Our target is a CHAD domain-containing protein from Herbaspirillum: MERRRALLDSLVALKGAHEQATVVLSGIMIDAVRASKGSGAVPQVKAMRAYRKAIKTLKIQCLQVEMVLAELDKPGLPE

Our starting binder is a nanobody, numbered sequentially along its chain: QVQLVESGGGLVQAGDSLRLSCAASGRTFGNYAMGWFRQALGKEREFVAVIIWAYDRTYYTDSVKGRFTISRDNAKNTVYLQMNSLKPEDTAVYYCARIPEPYLDDDKIEVIDPYWGQGTQVTVSS

Predicted complex (target, then binder):
């Protein structure tokens, strides 16, 4: 029970990190498409910094899920 | 599950100001796009404004630019729509939305899989 709850929690966090990265990239793409048509400014540098931060968080959450899965593979641990 | 609770609607006169609030409750990982849509009687729901939470990038439909301002309060997990210089054509039900993916389609901001609030009525009389 406790170990399976930890897995669900880690996957929820991973899903959140993925959604954050998606939203930031969407904003960058909207600005890029508008700029290519001459109807808006290029994406802001701070948008790329926010994307890089979102990617770092996503990598951390992937590692967290990996560690939780590795703990579930250990023999003799209570479930 | 996210719950979105809008407030601040009402009946006002042309030229007045009104501030809508949308409080998000439940589990959020607070770096989404949040926004406002509106639906006038007999019309389809239309985009009004969106803010990308991570770096405060905002977008507005042309008819409200310079009059409406979307903003957020991270501590309260709340997004606001400040509506100034209200016109009768702004009369509509205003919906708050959590937007996992905004995108551009033919120069219009569109959304994929939005999570909608219940709506709040704004009525602007002449």
């Amino acid at each position: 029970m406790e170990r399976r709850r930890a897995l669900l929690d880690s996957l929820v966090a991973l899903k959140g990190a993925h959604e954050q990265a998606t939203v930031v990239l969407s904003g960058i793409m909207i600005d890029a498409v508008r700029a290519s048509k001459g109807s808006g400014a290029v994406p802001q540098v701070k948008a790329m910094r926010a994307y890089r931060k979102a990617i770092k968080t996503l990598k951390i959450q992937c590692l967290q899920v990996e560690m939780v899965l590795a703990e579930l593979d250990k023999p003799g641990l209570p479930e | 599950q996210v719950q979105l609770v809008e407030s601040g609607g009402g009946l006002v006169q042309a030229g007045d100001s009104l501030r809508l609030s949308c409080a998000a409750s439940g589990r959020t990982f607070g770096n989404y796009a949040m926004g406002w849509f509106r639906q006038a009687l007999g019309k389809e729901r239309e985009f009004v404004a969106v803010i990308i939470w991570a770096y405060d990038r905002t977008y507005y439909t042309d008819s409200v630019k310079g009059r409406f301002t979307i903003s957020r309060d991270n501590a309260k997990n709340t997004v606001y729509l400040q509506m100034n210089s209200l016109k009768p054509e702004d009369t509509a039900v205003y919906y708050c939305a959590r937007i996992p993916e905004p995108y551009l389609d033919d120069d219009k901001i569109e959304v994929i899989d939005p999570y909608w609030g219940q709506g709040t009525q704004v009525t602007v009389s002449s």

Every structure and binding outcome here is an in silico prediction, not a measurement.

## Binder positions 31 and 57

We begin with isoleucine in place of Asn31 and lysine in place of Arg57, a mutant predicted to be strongly affinity-lowering. In the parent sequence, Asn31 in CDR1 rests against the target's Gln20, and Arg57 in CDR2 forms a salt bridge with the target's Asp31. The mutant finds no reliable pose. Lysine keeps the charge, so losing the polar amide at 31 may matter more.

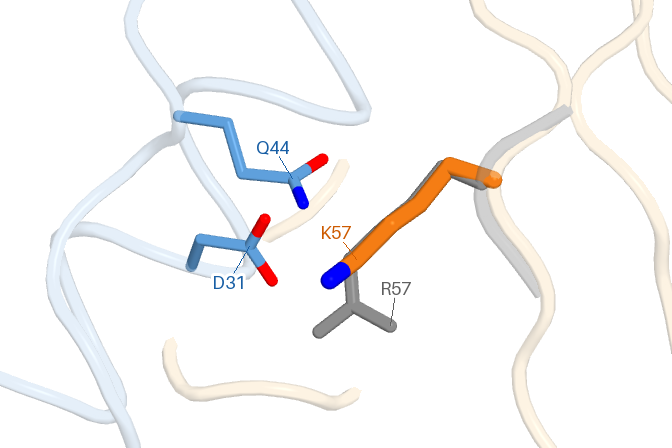
Lysine in place of Arg57, overlaid on the parent pose near target Asp31 and Gln44, with the old side chain gray, the new one orange and target residues blue. Only one of the repeated predictions is pictured each time, with dashes for its possible hydrogen bonds; the text goes by what most predictions agree on, which may be fewer bonds.

## Positions 55 and 104

Next come asparagine in place of Tyr55 and proline in place of Leu104. The computed verdict is a badly impaired binder. Tyr55 in CDR2 normally lies against target Lys46, Ala47 and Ala50, and Leu104 in CDR3 against target Ile30, Val33 and Arg34. Both substitutions remove nonpolar surface, which could explain why no convincing complex emerges.

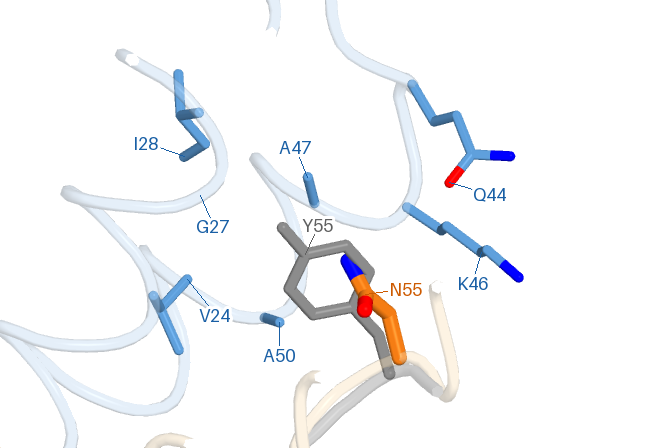
Asparagine in place of Tyr55, overlaid on the parent pose near target Lys46, Ala47 and Ala50.

## Positions 53 and 105

Leucine in place of Trp53, with glutamate in place of Asp105, is expected to raise affinity. Neither position, in CDR2 and CDR3 respectively, steadily touches the target before or after. Elsewhere, binder Tyr55 gains packing against target Val24, while binder Phe29 leaves target Val12 and binder Arg98 loses its salt bridge to target Glu19. These shifts don't clearly explain the gain. This mutant becomes the parent sequence.

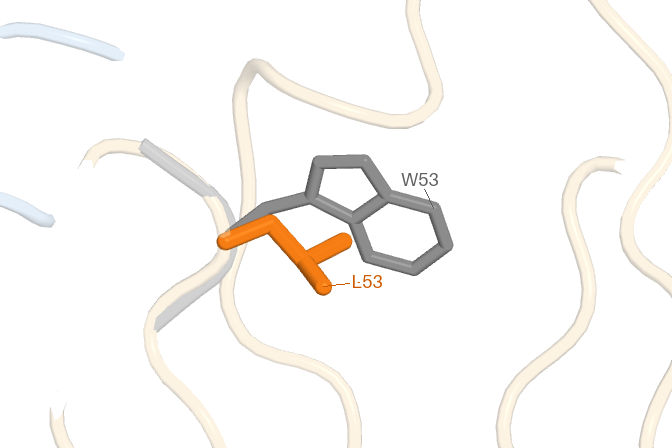
Leucine in place of Trp53, with no target residue near enough to draw.

## Positions 32 and 57

The mutant with leucine in place of both Tyr32 and Arg57 is predicted to lose a great deal of affinity, and its placement is uncertain. Tyr32 in CDR1 packs against and hydrogen-bonds to target Glu19, while Arg57 pairs with target Asp31. A leucine side chain offers neither hydrogen bond nor charge, so these acids probably lose their partners.

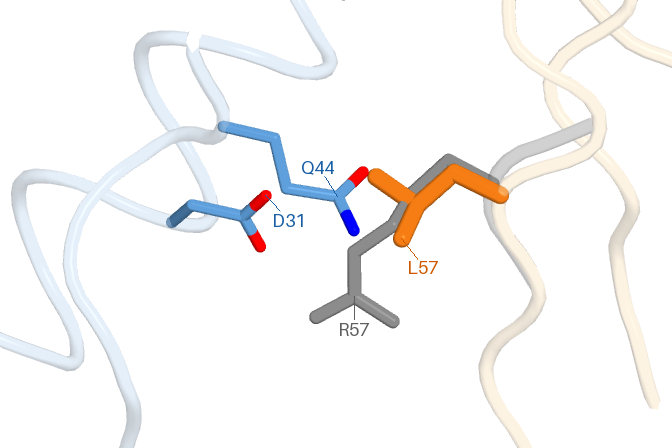
Leucine in place of Arg57, overlaid on the parent pose near target Asp31 and Gln44.

## Positions 100 and 104

Now take glutamate in place of both Pro100 and Leu104 in CDR3. The modelled verdict is a far weaker binder, without a dependable pose. Pro100 skims target Glu19, Thr22 and Val23, so an acid here could meet a like charge. Glutamate at 104 would bring charge to the greasy target residues Ile30 and Val33, a cost that the neighboring Arg34 may not repay.

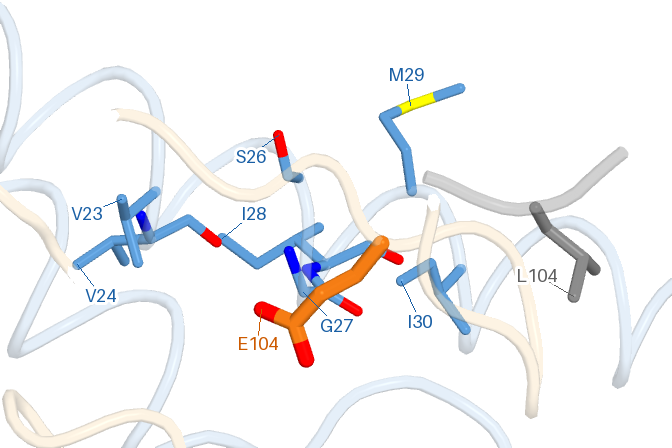
Glutamate in place of Leu104, overlaid on the parent pose beside target Ser26, Gly27 and Ile30.

## Positions 99 and 102

Valine in place of Ile99 and arginine in place of Pro102, also in CDR3, are expected to lower affinity sharply. Ile99 only brushes target Val23, whereas Pro102 sits against target Ser26 and makes a backbone hydrogen bond to it. The mutant has no settled pose. Perhaps a large charged group fits poorly on this uncharged patch, though valine could share the blame.

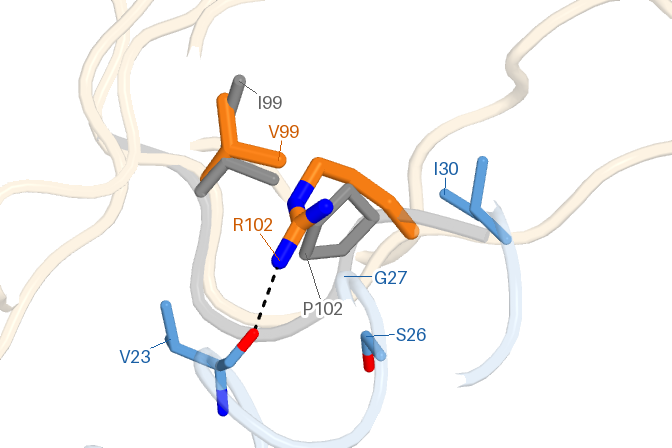
Arginine in place of Pro102 and valine in place of Ile99, with target Val23, Ser26, Gly27 and Ile30.

## Positions 32 and 55

With arginine in place of Tyr32 and phenylalanine in place of Tyr55, the prediction is strongly affinity-lowering. On paper, arginine could pair with target Glu19, and phenylalanine could still cover target Val24, Lys46, Ala47 and Ala50. Yet no credible pose appears. The ring at 32 or the hydroxyl at 55 may matter, but we cannot separate them.

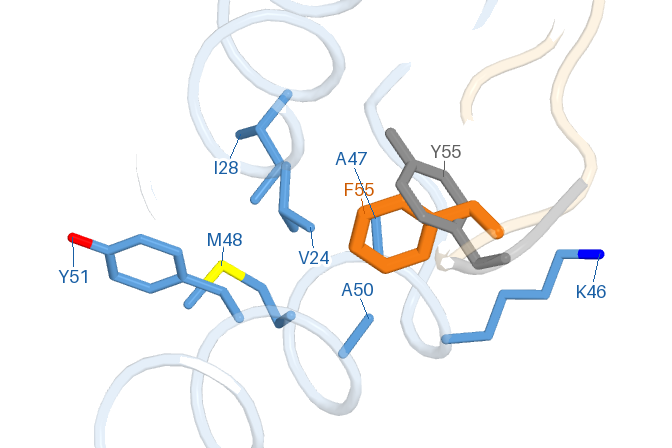
Phenylalanine in place of Tyr55, overlaid on the parent pose near target Val24, Lys46, Ala47 and Ala50.

## Positions 57 and 99

Here we have lysine in place of Arg57 and leucine in place of Ile99. The computed verdict is an impaired binder. Lysine keeps the salt bridge to target Asp31, and leucine grazes target Val23 as isoleucine does. Binder Arg98 regains target Glu19, but binder Tyr32 loses its hold there, and binder Tyr55 slips off target Val24. Conservative substitutions, it seems, can keep local contacts while disturbing distant ones.

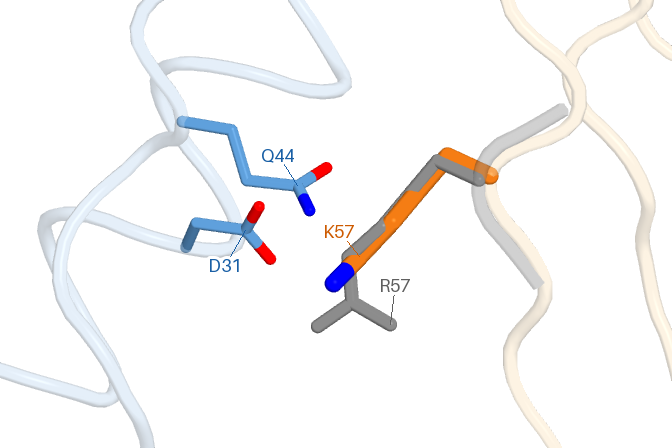
Lysine in place of Arg57, with target Asp31 and Gln44.

## Positions 33 and 99

Isoleucine in place of Ala33, together with methionine in place of Ile99, is expected to weaken binding greatly. The original residues, in CDR1 and CDR3, both lie at the edge of contact with target Val23. Rather than packing more snugly, the mutant yields no trustworthy complex. There may be little room for bulkier or longer side chains here.

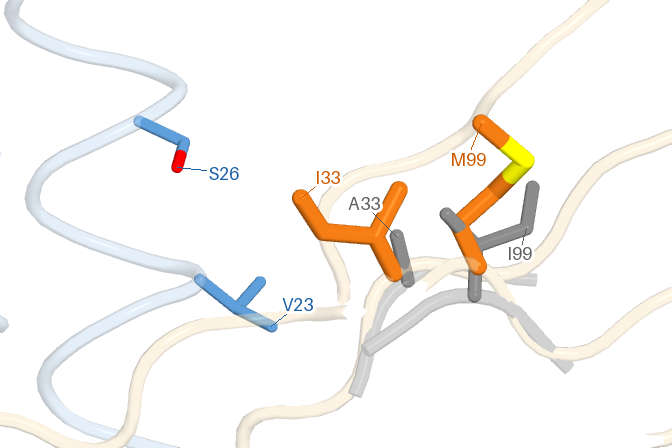
Isoleucine in place of Ala33 and methionine in place of Ile99, overlaid on the parent pose near target Val23 and Ser26.

## Positions 52 and 55

A CDR2 mutant with methionine in place of Ile52 and serine in place of Tyr55 is predicted to be much weaker, with no clear pose. Ile52 lightly touches target Val23 and Gly27, where a longer chain might not fit. Serine keeps a hydroxyl but presumably cannot replace the tyrosine ring across target Val24, Lys46, Ala47 and Ala50.

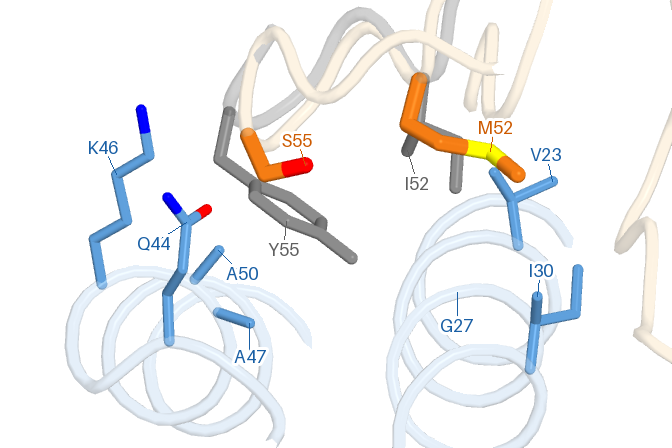
Serine in place of Tyr55 and methionine in place of Ile52, overlaid on the parent pose near target Val23, Gly27, Lys46, Ala47 and Ala50.

## Positions 30 and 101

Consider serine in place of Gly30 and glutamine in place of Glu101. The modelled verdict is an improved binder. Position 30 in CDR1 keeps its backbone hydrogen bond to target Gln20, and position 101 in CDR3 still leans on target Thr22. Elsewhere, binder Arg57 no longer sits close to the like charge of target Arg34. That relief may help, as might steadying CDR1 or shedding an acid. Both substitutions join the parent sequence.

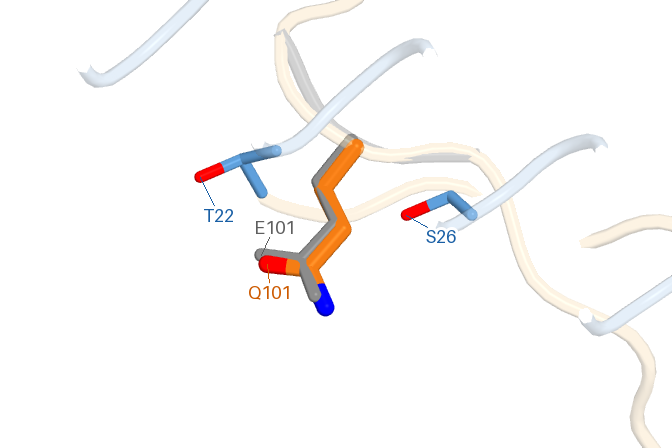
Glutamine in place of Glu101, with target Thr22 and Ser26.

## Positions 100 and 102

Serine in place of Pro100 and tryptophan in place of Pro102 are expected to reduce affinity severely. The first proline lies lightly over target Glu19, Thr22 and Val23, and the second meets target Ser26. No firm pose survives. Serine may loosen CDR3, or tryptophan's broad, rigid ring may crowd the target helix.

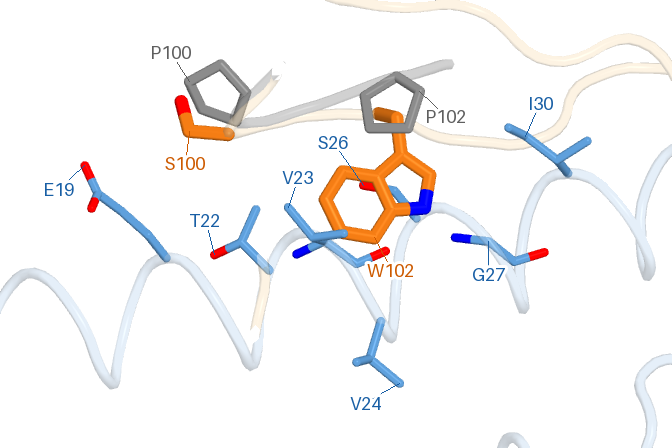
Tryptophan in place of Pro102 and serine in place of Pro100, overlaid on the parent pose near target Glu19, Thr22, Val23 and Ser26.

## Positions 32 and 57 again

The mutant with glycine in place of Tyr32 and glutamate in place of Arg57 is predicted to be heavily affinity-lowering and cannot be placed reliably. Glycine removes the side chain that meets target Glu19. Glutamate would face target Asp31 with a like charge, probably turning attraction into repulsion. Either could be enough.

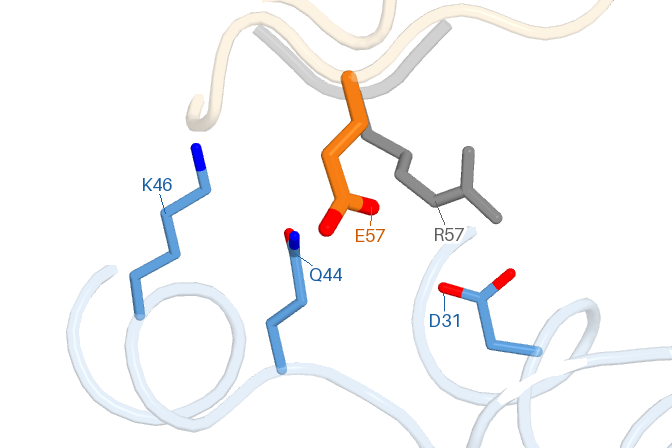
Glutamate in place of Arg57, overlaid on the parent pose near target Asp31, Gln44 and Lys46.

## Positions 52 and 99

What about tyrosine in place of both Ile52 and Ile99? The computed verdict is a much poorer binder, lacking a convincing pose. In the parent sequence, Ile52 packs against target Val23, and Ile99 just reaches it. Aromatic rings converging on that valine may hold the surfaces apart.

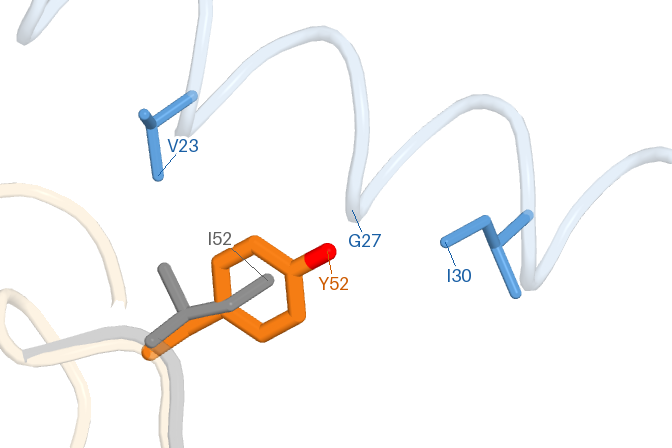
Tyrosine in place of Ile52, overlaid on the parent pose near target Val23, Gly27 and Ile30.

## Positions 102 and 110

Methionine in place of Pro102 and lysine in place of Glu110, both in CDR3, are expected to strengthen binding. Methionine keeps the packing and backbone hydrogen bond at target Ser26 and also reaches target Ile30. Its flexible, nonpolar chain plausibly fits where arginine and tryptophan may not. Position 110 has no steady contact either way, though its charge reversal could contribute.

Meanwhile, binder Asp107 switches its salt bridge from target Lys37 to Arg34 and adds a backbone hydrogen bond there. Binder Pro100 settles against target Glu19, and binder Ile52 eases off target Val23. This mutant becomes the parent sequence.

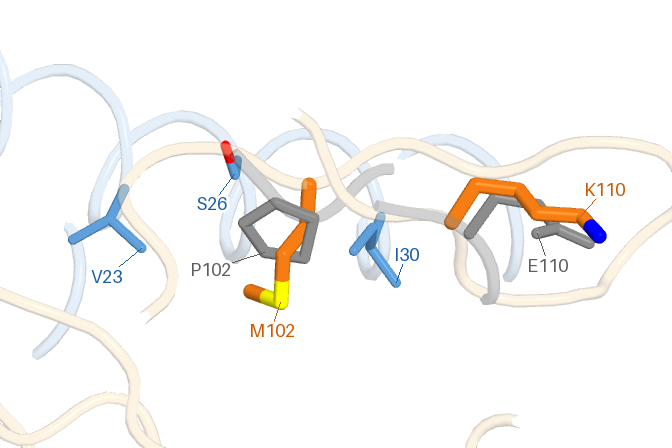
Methionine in place of Pro102 and lysine in place of Glu110, with target Val23, Ser26 and Ile30.

## Positions 54 and 107

With glycine in place of Ala54 and threonine in place of Asp107, the prediction is affinity-lowering. Position 54 in CDR2 loses its faint contact with target Gln20, Val24 and Ala50. Threonine only grazes target Arg34, giving up the salt bridge and backbone hydrogen bond, and binder Arg57 again lies near that positive charge. The missing acid is a likely cause, although it isn't tested alone.

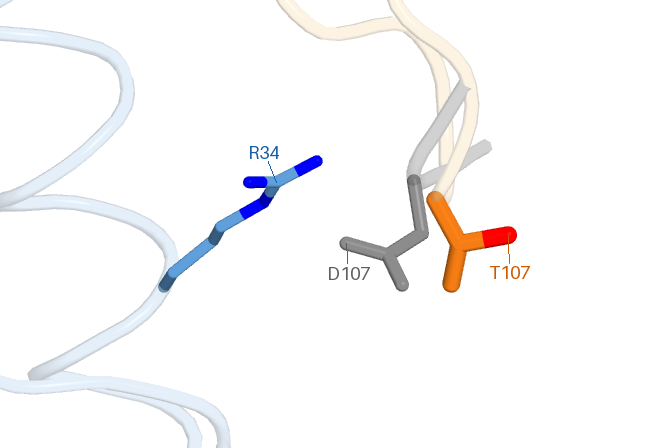
Threonine in place of Asp107, with target Arg34.

## Positions 30 and 52

Now we have threonine in place of Ser30 and valine in place of Ile52. The modelled verdict is a roughly equivalent binder. Threonine makes a backbone hydrogen bond to target Gln20, which serine by now only brushes. Valine stays lightly on target Val23 but leaves Gly27. Binder Asn31 gains a hydrogen bond to the backbone of target Gly16, while binder Pro100 loses its packing on target Glu19. These trades may cancel, and the parent sequence stands.

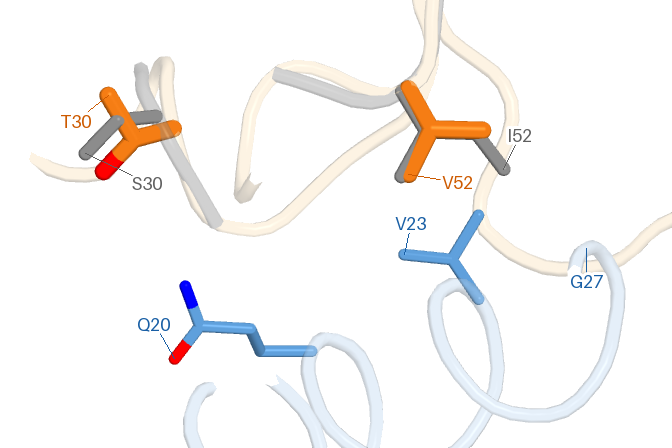
Threonine in place of Ser30 and valine in place of Ile52, with target Gln20, Val23 and Gly27.

## Positions 59 and 109

Phenylalanine in place of Tyr59, with valine in place of Ile109, is expected to lower affinity. Tyr59 in CDR2 hydrogen-bonds to target Asp31 and the backbone of target Gly27. Phenylalanine packs against target Gly27, Ile30 and Asp31 but loses those bonds, suggesting that the hydroxyl matters. In CDR3, valine still skims target Arg34 but no longer Ile30, and binder Asp107 swings its salt bridge back to target Lys37, so the cost may be shared.

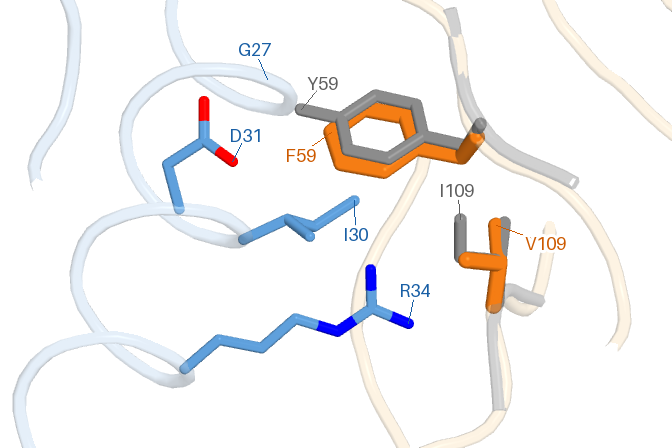
Phenylalanine in place of Tyr59 and valine in place of Ile109, with target Gly27, Ile30, Asp31 and Arg34.

## The design and its target

The best design carries Ser30, Leu53, Gln101, Met102, Glu105 and Lys110. It is predicted to bind far better than the starting nanobody, with moderate confidence in the interface.

Here is its sequence: QVQLVESGGGLVQAGDSLRLSCAASGRTFSNYAMGWFRQALGKEREFVAVIILAYDRTYYTDSVKGRFTISRDNAKNTVYLQMNSLKPEDTAVYYCARIPQMYLEDDKIKVIDPYWGQGTQVTVSS

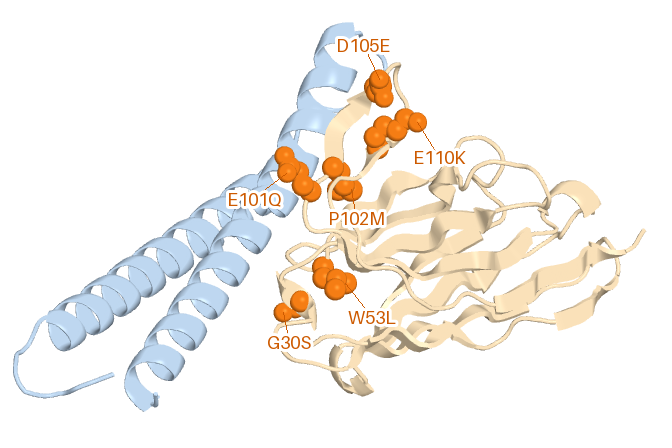
The whole final complex, with the target pale blue, the binder pale orange and side chains that differ from the start as orange spheres.

So what does this target want? Remembering that substitutions always come in pairs, the predictions favor matched polar partners along its helix: binder Asn31 for target Gln20, binder Tyr32 for target Glu19, binder Arg57 and Tyr59 for target Asp31, and binder Asp107 for target Arg34.

For packing, they favor binder Tyr55 across target Val24, Lys46, Ala47 and Ala50, and binder Leu104 on target Ile30, Val33 and Arg34. In the binder's CDR3, they also favor proline at 100 against target Glu19, neutral glutamine at 101 against target Thr22, and flexible methionine at 102 against target Ser26 and Ile30.

They disfavor extra bulk around target Val23 at binder positions 33, 52 and 99, and arginine or tryptophan at 102. They also argue against acids at binder positions 57, 100 and 104, and against replacing the binder's tyrosines at 32, 55 and 59, even with close relatives.